Biochemist: The target is the helicase C-terminal domain of Foxtail mosaic virus movement and silencing protein TGBp1: NRTHRLGQLTVDALRRVGFDITFAGTQTEDYGFQEGHLYTSQFYGQVISLDTQAHKIAVRHGLAPLSALETRGLEFDETTVITTKTSLEEVKDRHMVYVALTRHRRTCHLYTAHFAPSA

The starting binder is a nanobody: QVQLVESGGGLVQAGGSLRLSCAASGFDLSENNVAWFRRAPGKEREFVAAIFRIRGPTFYTDSVKGRFTISRDHAKNTVSLQMNSLRPEDTAVYYCATRDRYTGEDYWGQGTRVTVSA

Where do they meet?

Structural biologist: Binder Phe47, Ala50, Phe52 and Phe59 surround target Tyr39, on a loop running from Leu38 to Tyr44. CDR1 and CDR3 also hold that loop, CDR2 reaches the target helix bearing Arg60 and His61, and the framework meets target Phe115. Numbering is sequential along each chain, with no antibody scheme. All structures and binding effects here are computed, not measured.

Biochemist: True or false: binder substitutions Arg55Asn, Arg99His and Arg101Leu would boost affinity.

Structural biologist: In CDR3, Arg99 hydrogen-bonds to target Glu35 and Ser41, and Arg101 contacts target Gln42 and Tyr44. Arg55 grazes the helix. False; predicted affinity drops sharply. No reliable pose emerges, so the cause is unclear, and the starting design remains the template.

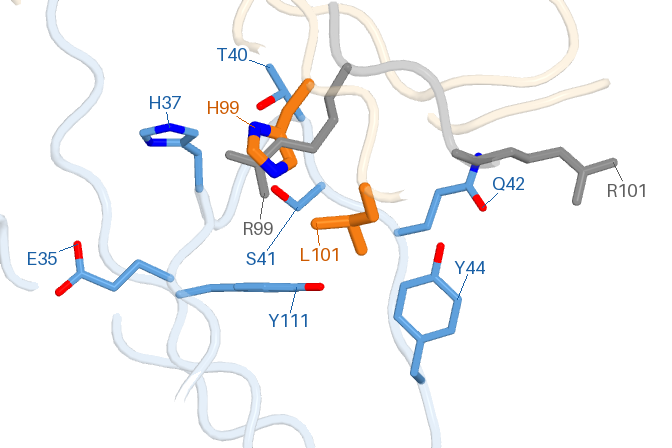
Arg99His and Arg101Leu near target Ser41 and Gln42, with old side chains gray, new ones orange and target residues blue. The close-ups each come from a single predicted structure, whose polar contacts are dashed; the text goes by what most predictions agree on, which may be fewer bonds.

Biochemist: I need a binder at least as good as the template. Does Phe52Tyr with Ala97Ser and Arg99Glu clear that bar?

Structural biologist: Phe52, in CDR2, nestles among target Tyr39, Phe43 and His61; Ala97 skims target Thr40, which Arg99 presses against. No, it is predicted to fall far short, with no settled pose. Burying a hydroxyl or reversing a charge could be costly.

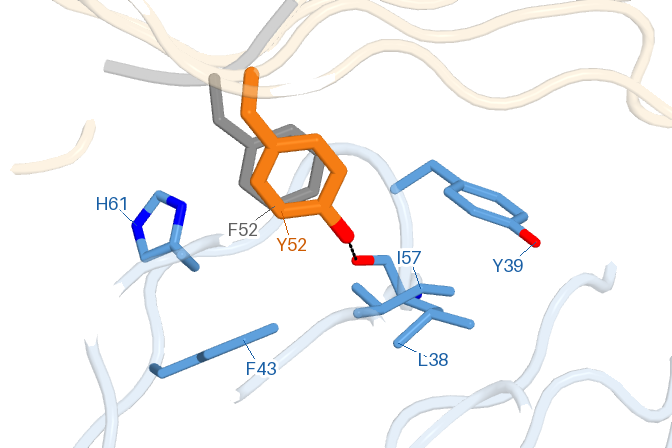
Phe52Tyr among target Tyr39, Phe43 and His61.

Biochemist: Is the Asn33Lys, Phe59Ile variant a weaker or stronger partner?

Structural biologist: Asn33, in CDR1, hydrogen-bonds to the target's Ser41 backbone; Phe59 lies against target Tyr39, Ile57 and Arg60. Much weaker, the prediction suggests. Its placement is uncertain, but lysine may be too long for asparagine's bond.

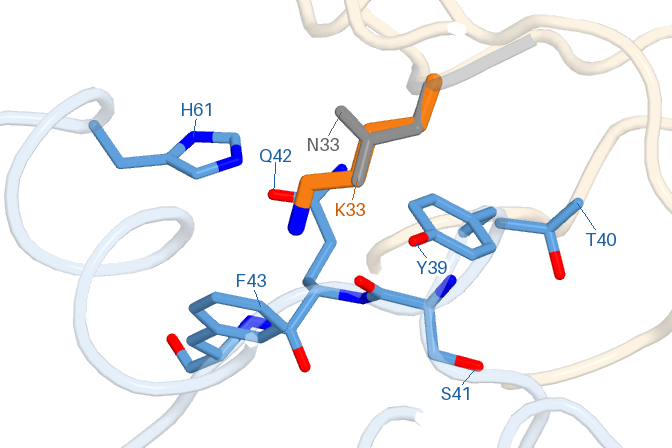
Asn33Lys overlaid on the template's pose, near target Thr40 and Ser41.

Biochemist: Do Asn32Trp, Phe59Val and Arg99Lys undermine what the template does well?

Structural biologist: Asn32 brushes target Gln42, while Phe59 meets the helix and Arg99 the loop. Yes, severely, and no convincing complex is predicted. Valine, like isoleucine, may cover less surface than the flat ring.

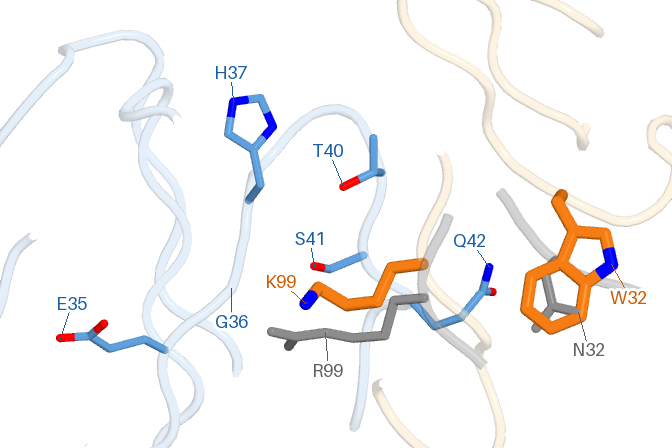
Arg99Lys and Asn32Trp near target Glu35 and Gln42.

Biochemist: True or false: Phe52Tyr, Arg99Tyr and Arg101Asn would raise affinity.

Structural biologist: All three original residues grip the target loop. False; computed affinity plunges. Without a dependable pose, the effects cannot be separated.

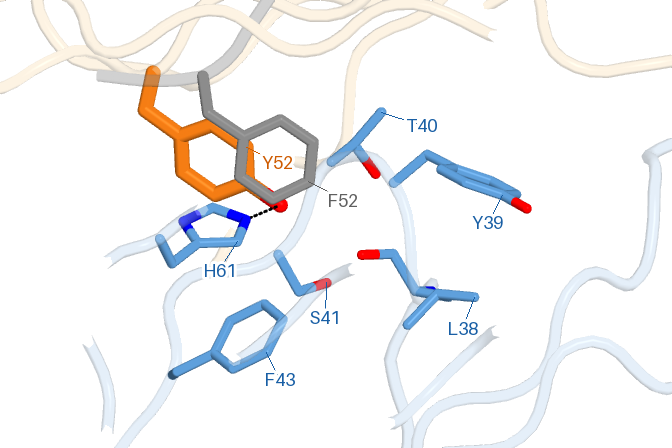
Phe52Tyr beside target Tyr39 and Phe43.

Biochemist: Does the Ala50Ile, Phe52Gln, Arg55Gln variant at least match the template?

Structural biologist: Ala50 and Phe52 share target Tyr39, and Arg55 skims target His61 and Gly62. No, predicted binding falls far short, with no clear docking. Isoleucine may crowd the tyrosine, and glutamine gives up aromatic packing.

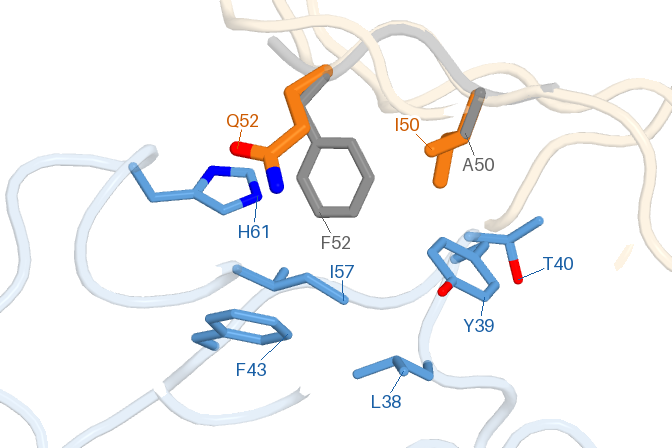
Phe52Gln and Ala50Ile overlaid on the template's pose, around target Tyr39.

Biochemist: Do Glu31His, Ala97Gln and Arg101Asn make a weaker or stronger partner?

Structural biologist: Glu31 grazes target Gln42, where Arg101 rests, and Ala97 grazes target Thr40. Far weaker, by prediction. The pose is unresolved, though glutamine might not fit alanine's space.

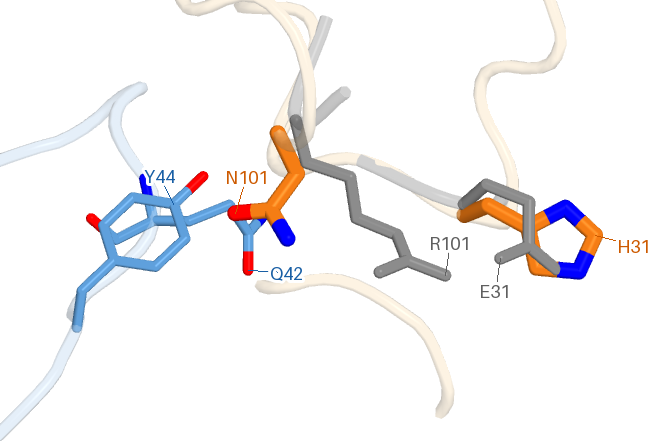
Arg101Asn and Glu31His overlaid on the template's pose, near target Gln42 and Tyr44.

Biochemist: Do Asn33Thr, Ala35His and Thr98Leu undermine the template?

Structural biologist: Asn33 leans on target Thr40, which the other two lightly touch. Yes, modelled binding suffers greatly, leaving no trustworthy pose. Added bulk may crowd the loop.

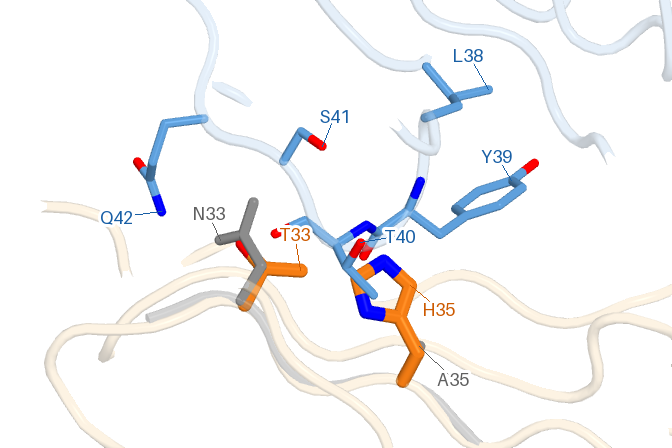
Asn33Thr and Ala35His overlaid on the template's pose, near target Tyr39 and Thr40.

Biochemist: True or false: Asn33Leu, Ile54Phe and Arg55Asn would boost affinity.

Structural biologist: Asn33 bonds to target Ser41; Ile54 and Arg55 brush target His61. False; expected affinity falls steeply. No definite pose forms, and leucine's side chain cannot supply that hydrogen bond, which may contribute.

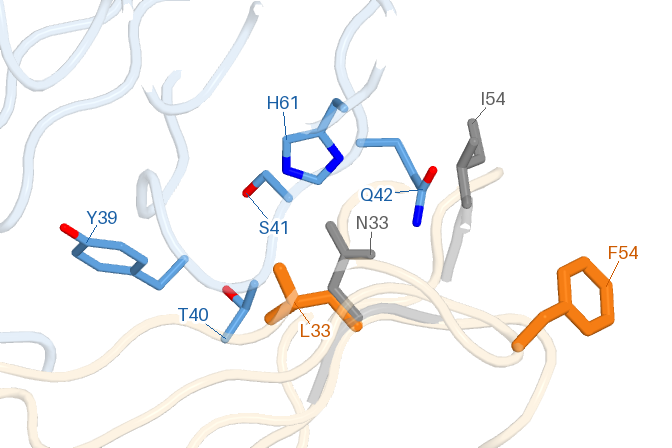
Asn33Leu and Ile54Phe overlaid on the template's pose, near target Ser41 and His61.

Biochemist: Does Asp28Thr with Pro57Ala and Gly104Asn clear the template's bar?

Structural biologist: Pro57 rests on target Arg60 and His61; the others make no lasting contact. Yes, and surpasses it in the prediction, becoming the new template. Ala57 keeps target Arg60, and Asn104 grazes target Gln34. Binder Arg99 trades packing on target Thr40 for a backbone-to-backbone hydrogen bond, while binder Glu44 leaves target Phe115. Removing proline may relax CDR2, but no substitution is isolated.

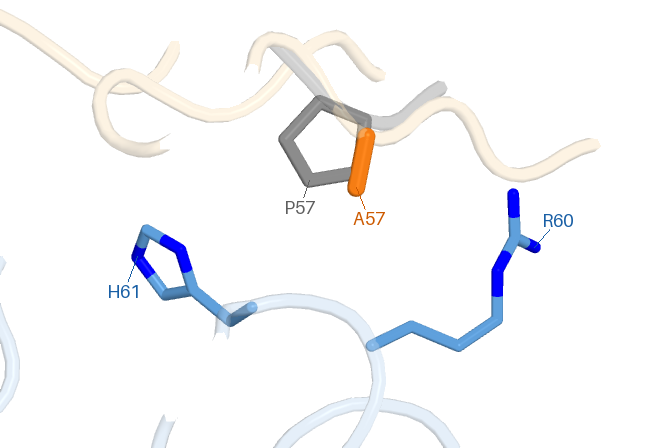
Pro57Ala beside target Arg60 and His61.

Biochemist: Is the Asn33Trp, Ala50Met, Asp106Thr variant weaker or stronger?

Structural biologist: Asn33 meets target Thr40 and Ser41, Ala50 meets target Tyr39, and Asp106 skims target Phe115. Much weaker, it appears, with no credible predicted pose. Positions 33 and 50 may lack room for such bulk.

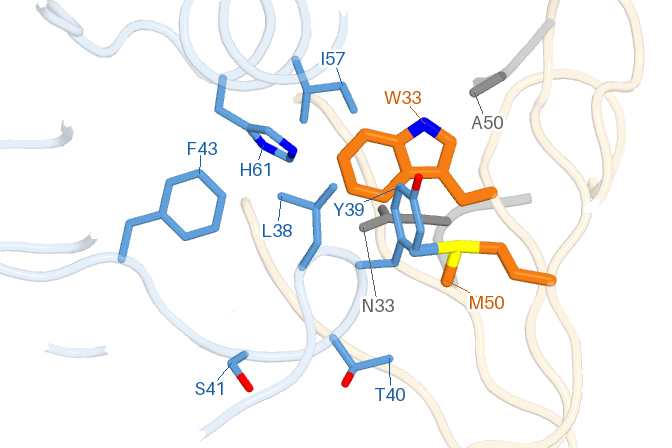
Asn33Trp and Ala50Met near target Tyr39 and Ser41.

Biochemist: Do Asn32Tyr, Asn33Leu and Arg101Tyr undermine the template?

Structural biologist: Asn32 and Arg101 flank target Gln42, and Asn33 holds the neighboring backbone. Yes, predicted binding deteriorates badly, and placement is uncertain. Losing Asn33 is again a suspect.

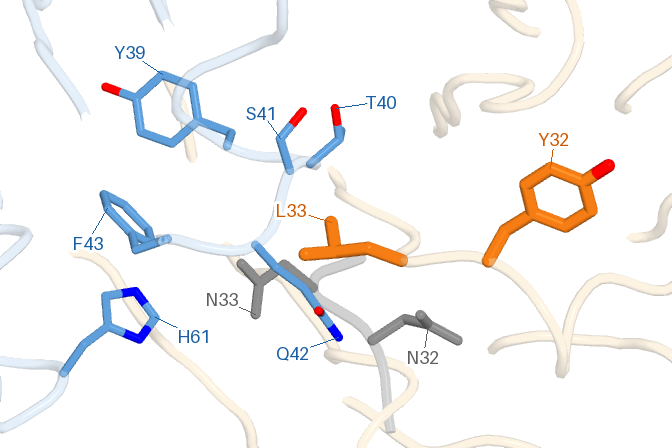
Asn33Leu and Asn32Tyr near target Ser41 and Gln42.

Biochemist: True or false: Phe52Trp, Ile54Ser and Arg99Thr would raise affinity.

Structural biologist: Phe52 sits among target Tyr39, Phe43, Ile57 and His61. Ile54 also engages that histidine, and Arg99 bonds to target Glu35 and Thr40. True, predicted affinity goes up, and this becomes the template. Trp52 hydrogen-bonds to the target's Tyr39 backbone, Thr99 to target Thr40, and binder Asn104 to target Tyr44; Ser54 only grazes the histidine. These bonds may together outweigh those lost, so arginine at 99 seems dispensable.

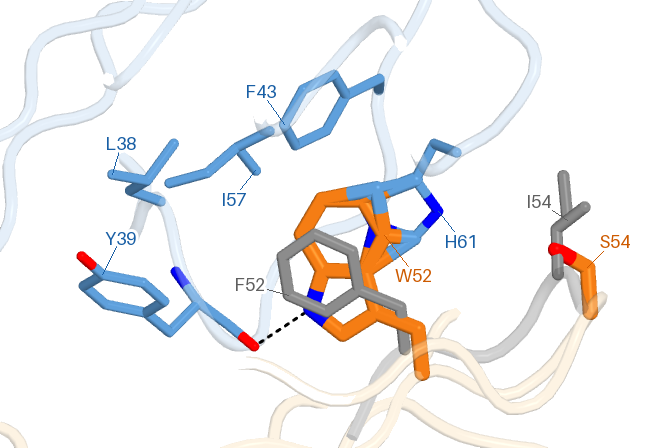
Phe52Trp and Ile54Ser near target Tyr39 and His61.

Biochemist: Is the Trp52Arg, Thr99Arg, Asn104Tyr variant at least as good?

Structural biologist: The outgoing residues make those three new bonds, and Trp52 also fills the hydrophobic patch. No, it is predicted to fall far short. Arg52 bonds to the loop backbone but abandons target Phe43 and Ile57. Arg99 regains target Glu35, Tyr104 meets target Tyr44 without a hydrogen bond, and binder Asp106 loses its bond to target His37. New polar contacts apparently cannot repay the lost packing and bonds.

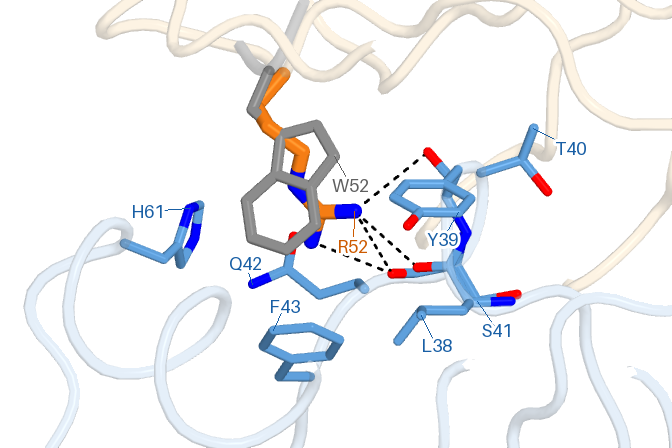
Trp52Arg near target Leu38, Ser41 and Phe43.

Biochemist: Do Thr98Ser, Arg101Ser and Asp106Asn give a weaker or stronger partner?

Structural biologist: Thr98 brushes target Thr40, Arg101 lies along target Gln42, and Asp106 contacts target His37 and Phe115. Weaker, by prediction. Ser101 keeps the backbone bond to target Tyr44 but loses Gln42; Asn106 bonds to target His37 and Ser118 but loses Phe115. Reduced packing may explain it, although binder Trp108 gains target Ala116.

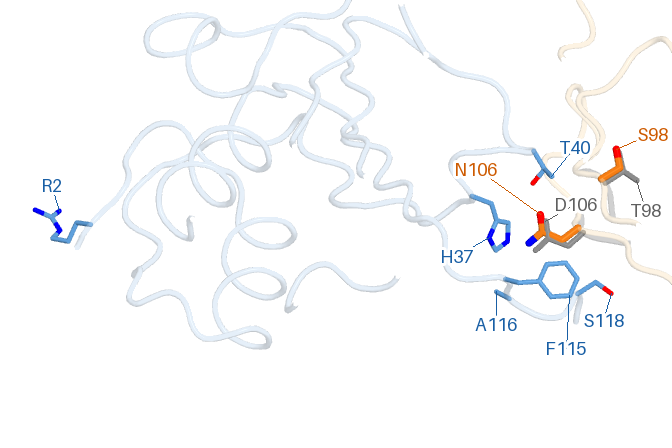
Asp106Asn and Thr98Ser near target His37, Thr40 and Phe115.

Biochemist: Does Trp52Tyr with Thr99Arg undermine the template?

Structural biologist: Trp52 bonds to target Tyr39, and Thr99 to target Thr40. Yes, heavily, with no reliable complex predicted. Earlier templates accommodate Arg99, so suspicion falls on tyrosine, whose hydroxyl may fit the hydrophobic patch poorly.

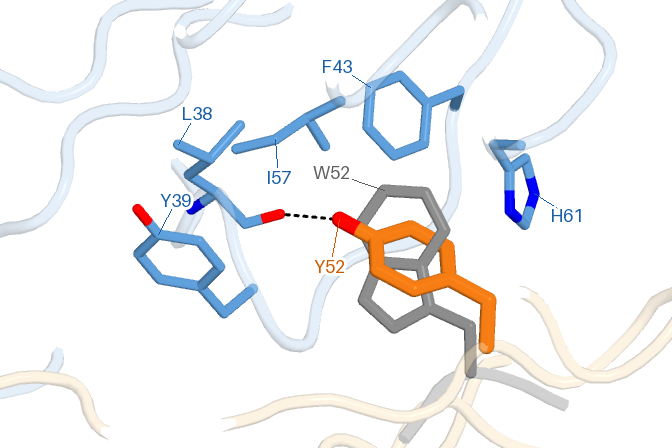
Trp52Tyr among target Tyr39, Phe43 and Ile57.

Biochemist: True or false: Trp52Phe with Arg53Trp would boost affinity.

Structural biologist: Trp52 bridges the target's loop and helix, and Arg53 hydrogen-bonds to target Gln42. True, computed affinity rises, and both carry forward. Phe52 gives up the backbone bond but contacts target Tyr39, Phe43, Ile57 and His61. Trp53 retains the bond to target Gln42, and binder Arg55 settles against target Gly62. Packing may matter more than bonding at 52, though the contacts don't fully explain the gain.

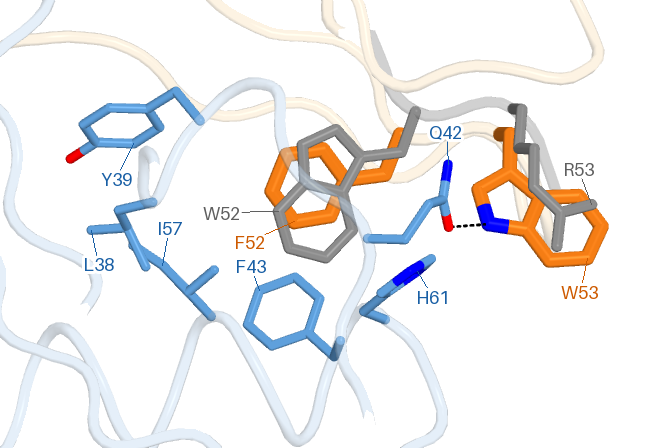
Trp52Phe and Arg53Trp near target Tyr39, Gln42 and Phe43.

Biochemist: Does Val34Ile with Phe59Tyr and Thr98Asn meet this template's standard?

Structural biologist: Phe59 covers target Ile57 and Arg60; Val34 and Thr98 skim the target loop. No, modelled binding falls far short. Tyr59 keeps both contacts, but binder Phe52 loses target Phe43, and binder Asn104 its bond to target Tyr44. The substitutions may shift how the binder's loops sit.

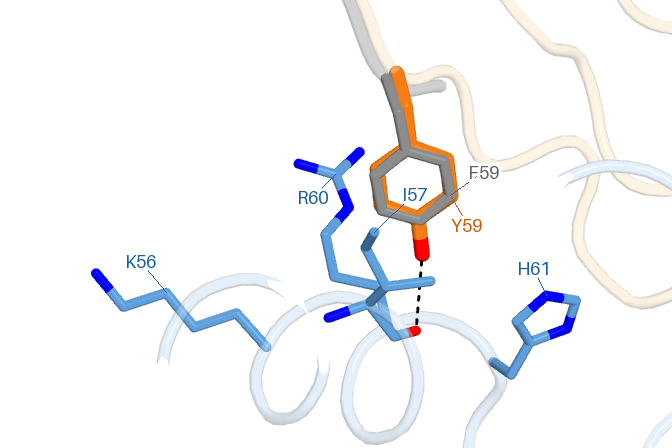
Phe59Tyr beside target Ile57 and Arg60.

Biochemist: Is the Ser54Ile, Arg55Gly variant weaker or stronger?

Structural biologist: Ser54 now hydrogen-bonds to target His61, and Arg55 rests on target Gly62. Weaker, the prediction suggests. Neither replacement holds a contact, and binder Phe52 slips off target Phe43. Earlier templates tolerate Ile54, so glycine may be loosening CDR2.

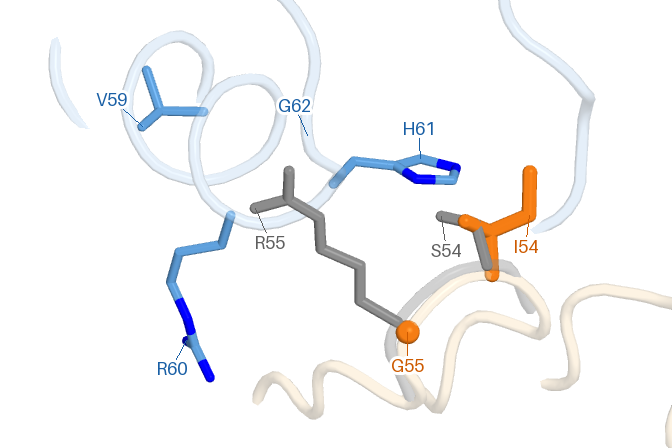
Arg55Gly and Ser54Ile near target His61 and Gly62.

Biochemist: Which design comes out best?

Structural biologist: The one carrying Asp28Thr, Arg53Trp, Ile54Ser, Pro57Ala, Arg99Thr and Gly104Asn. It is predicted to bind far better than the start, with a confidently modelled interface: QVQLVESGGGLVQAGGSLRLSCAASGFTLSENNVAWFRRAPGKEREFVAAIFWSRGATFYTDSVKGRFTISRDHAKNTVSLQMNSLRPEDTAVYYCATTDRYTNEDYWGQGTRVTVSA

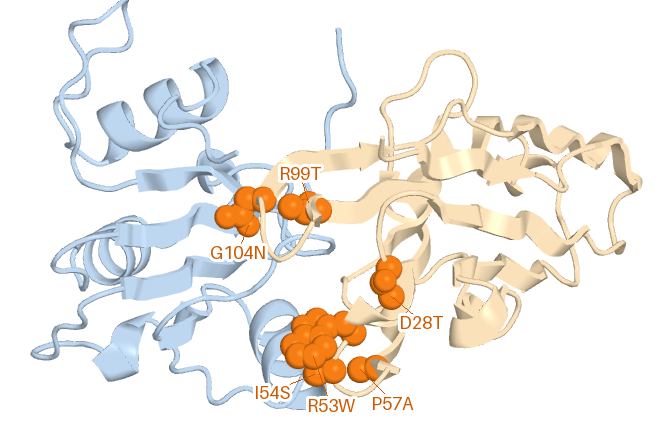
The final complex, with target pale blue, binder pale orange and side chains that differ from the start as orange spheres.

Biochemist: What does this target want from a binder?

Structural biologist: The predictions favor phenylalanine or tryptophan at binder position 52, between the target's loop and helix, with small Ala50 and aromatic Phe47 against target Tyr39, and Phe59 on the helix. They favor compact polar residues around that core: Asn33, Ser54, Thr99, Asn104 and Asp106, bonding respectively to target Ser41, His61, Thr40, Tyr44 and His37. Binder Trp53 and Arg101 engage target Gln42, and binder Trp108 covers target Phe115.

They disfavor tyrosine, glutamine or arginine at 52, replacing Asn33, Phe59 or Arg101, and extra bulk at binder positions 35, 50, 97 and 98. Every variant combines substitutions, so each preference remains an inference.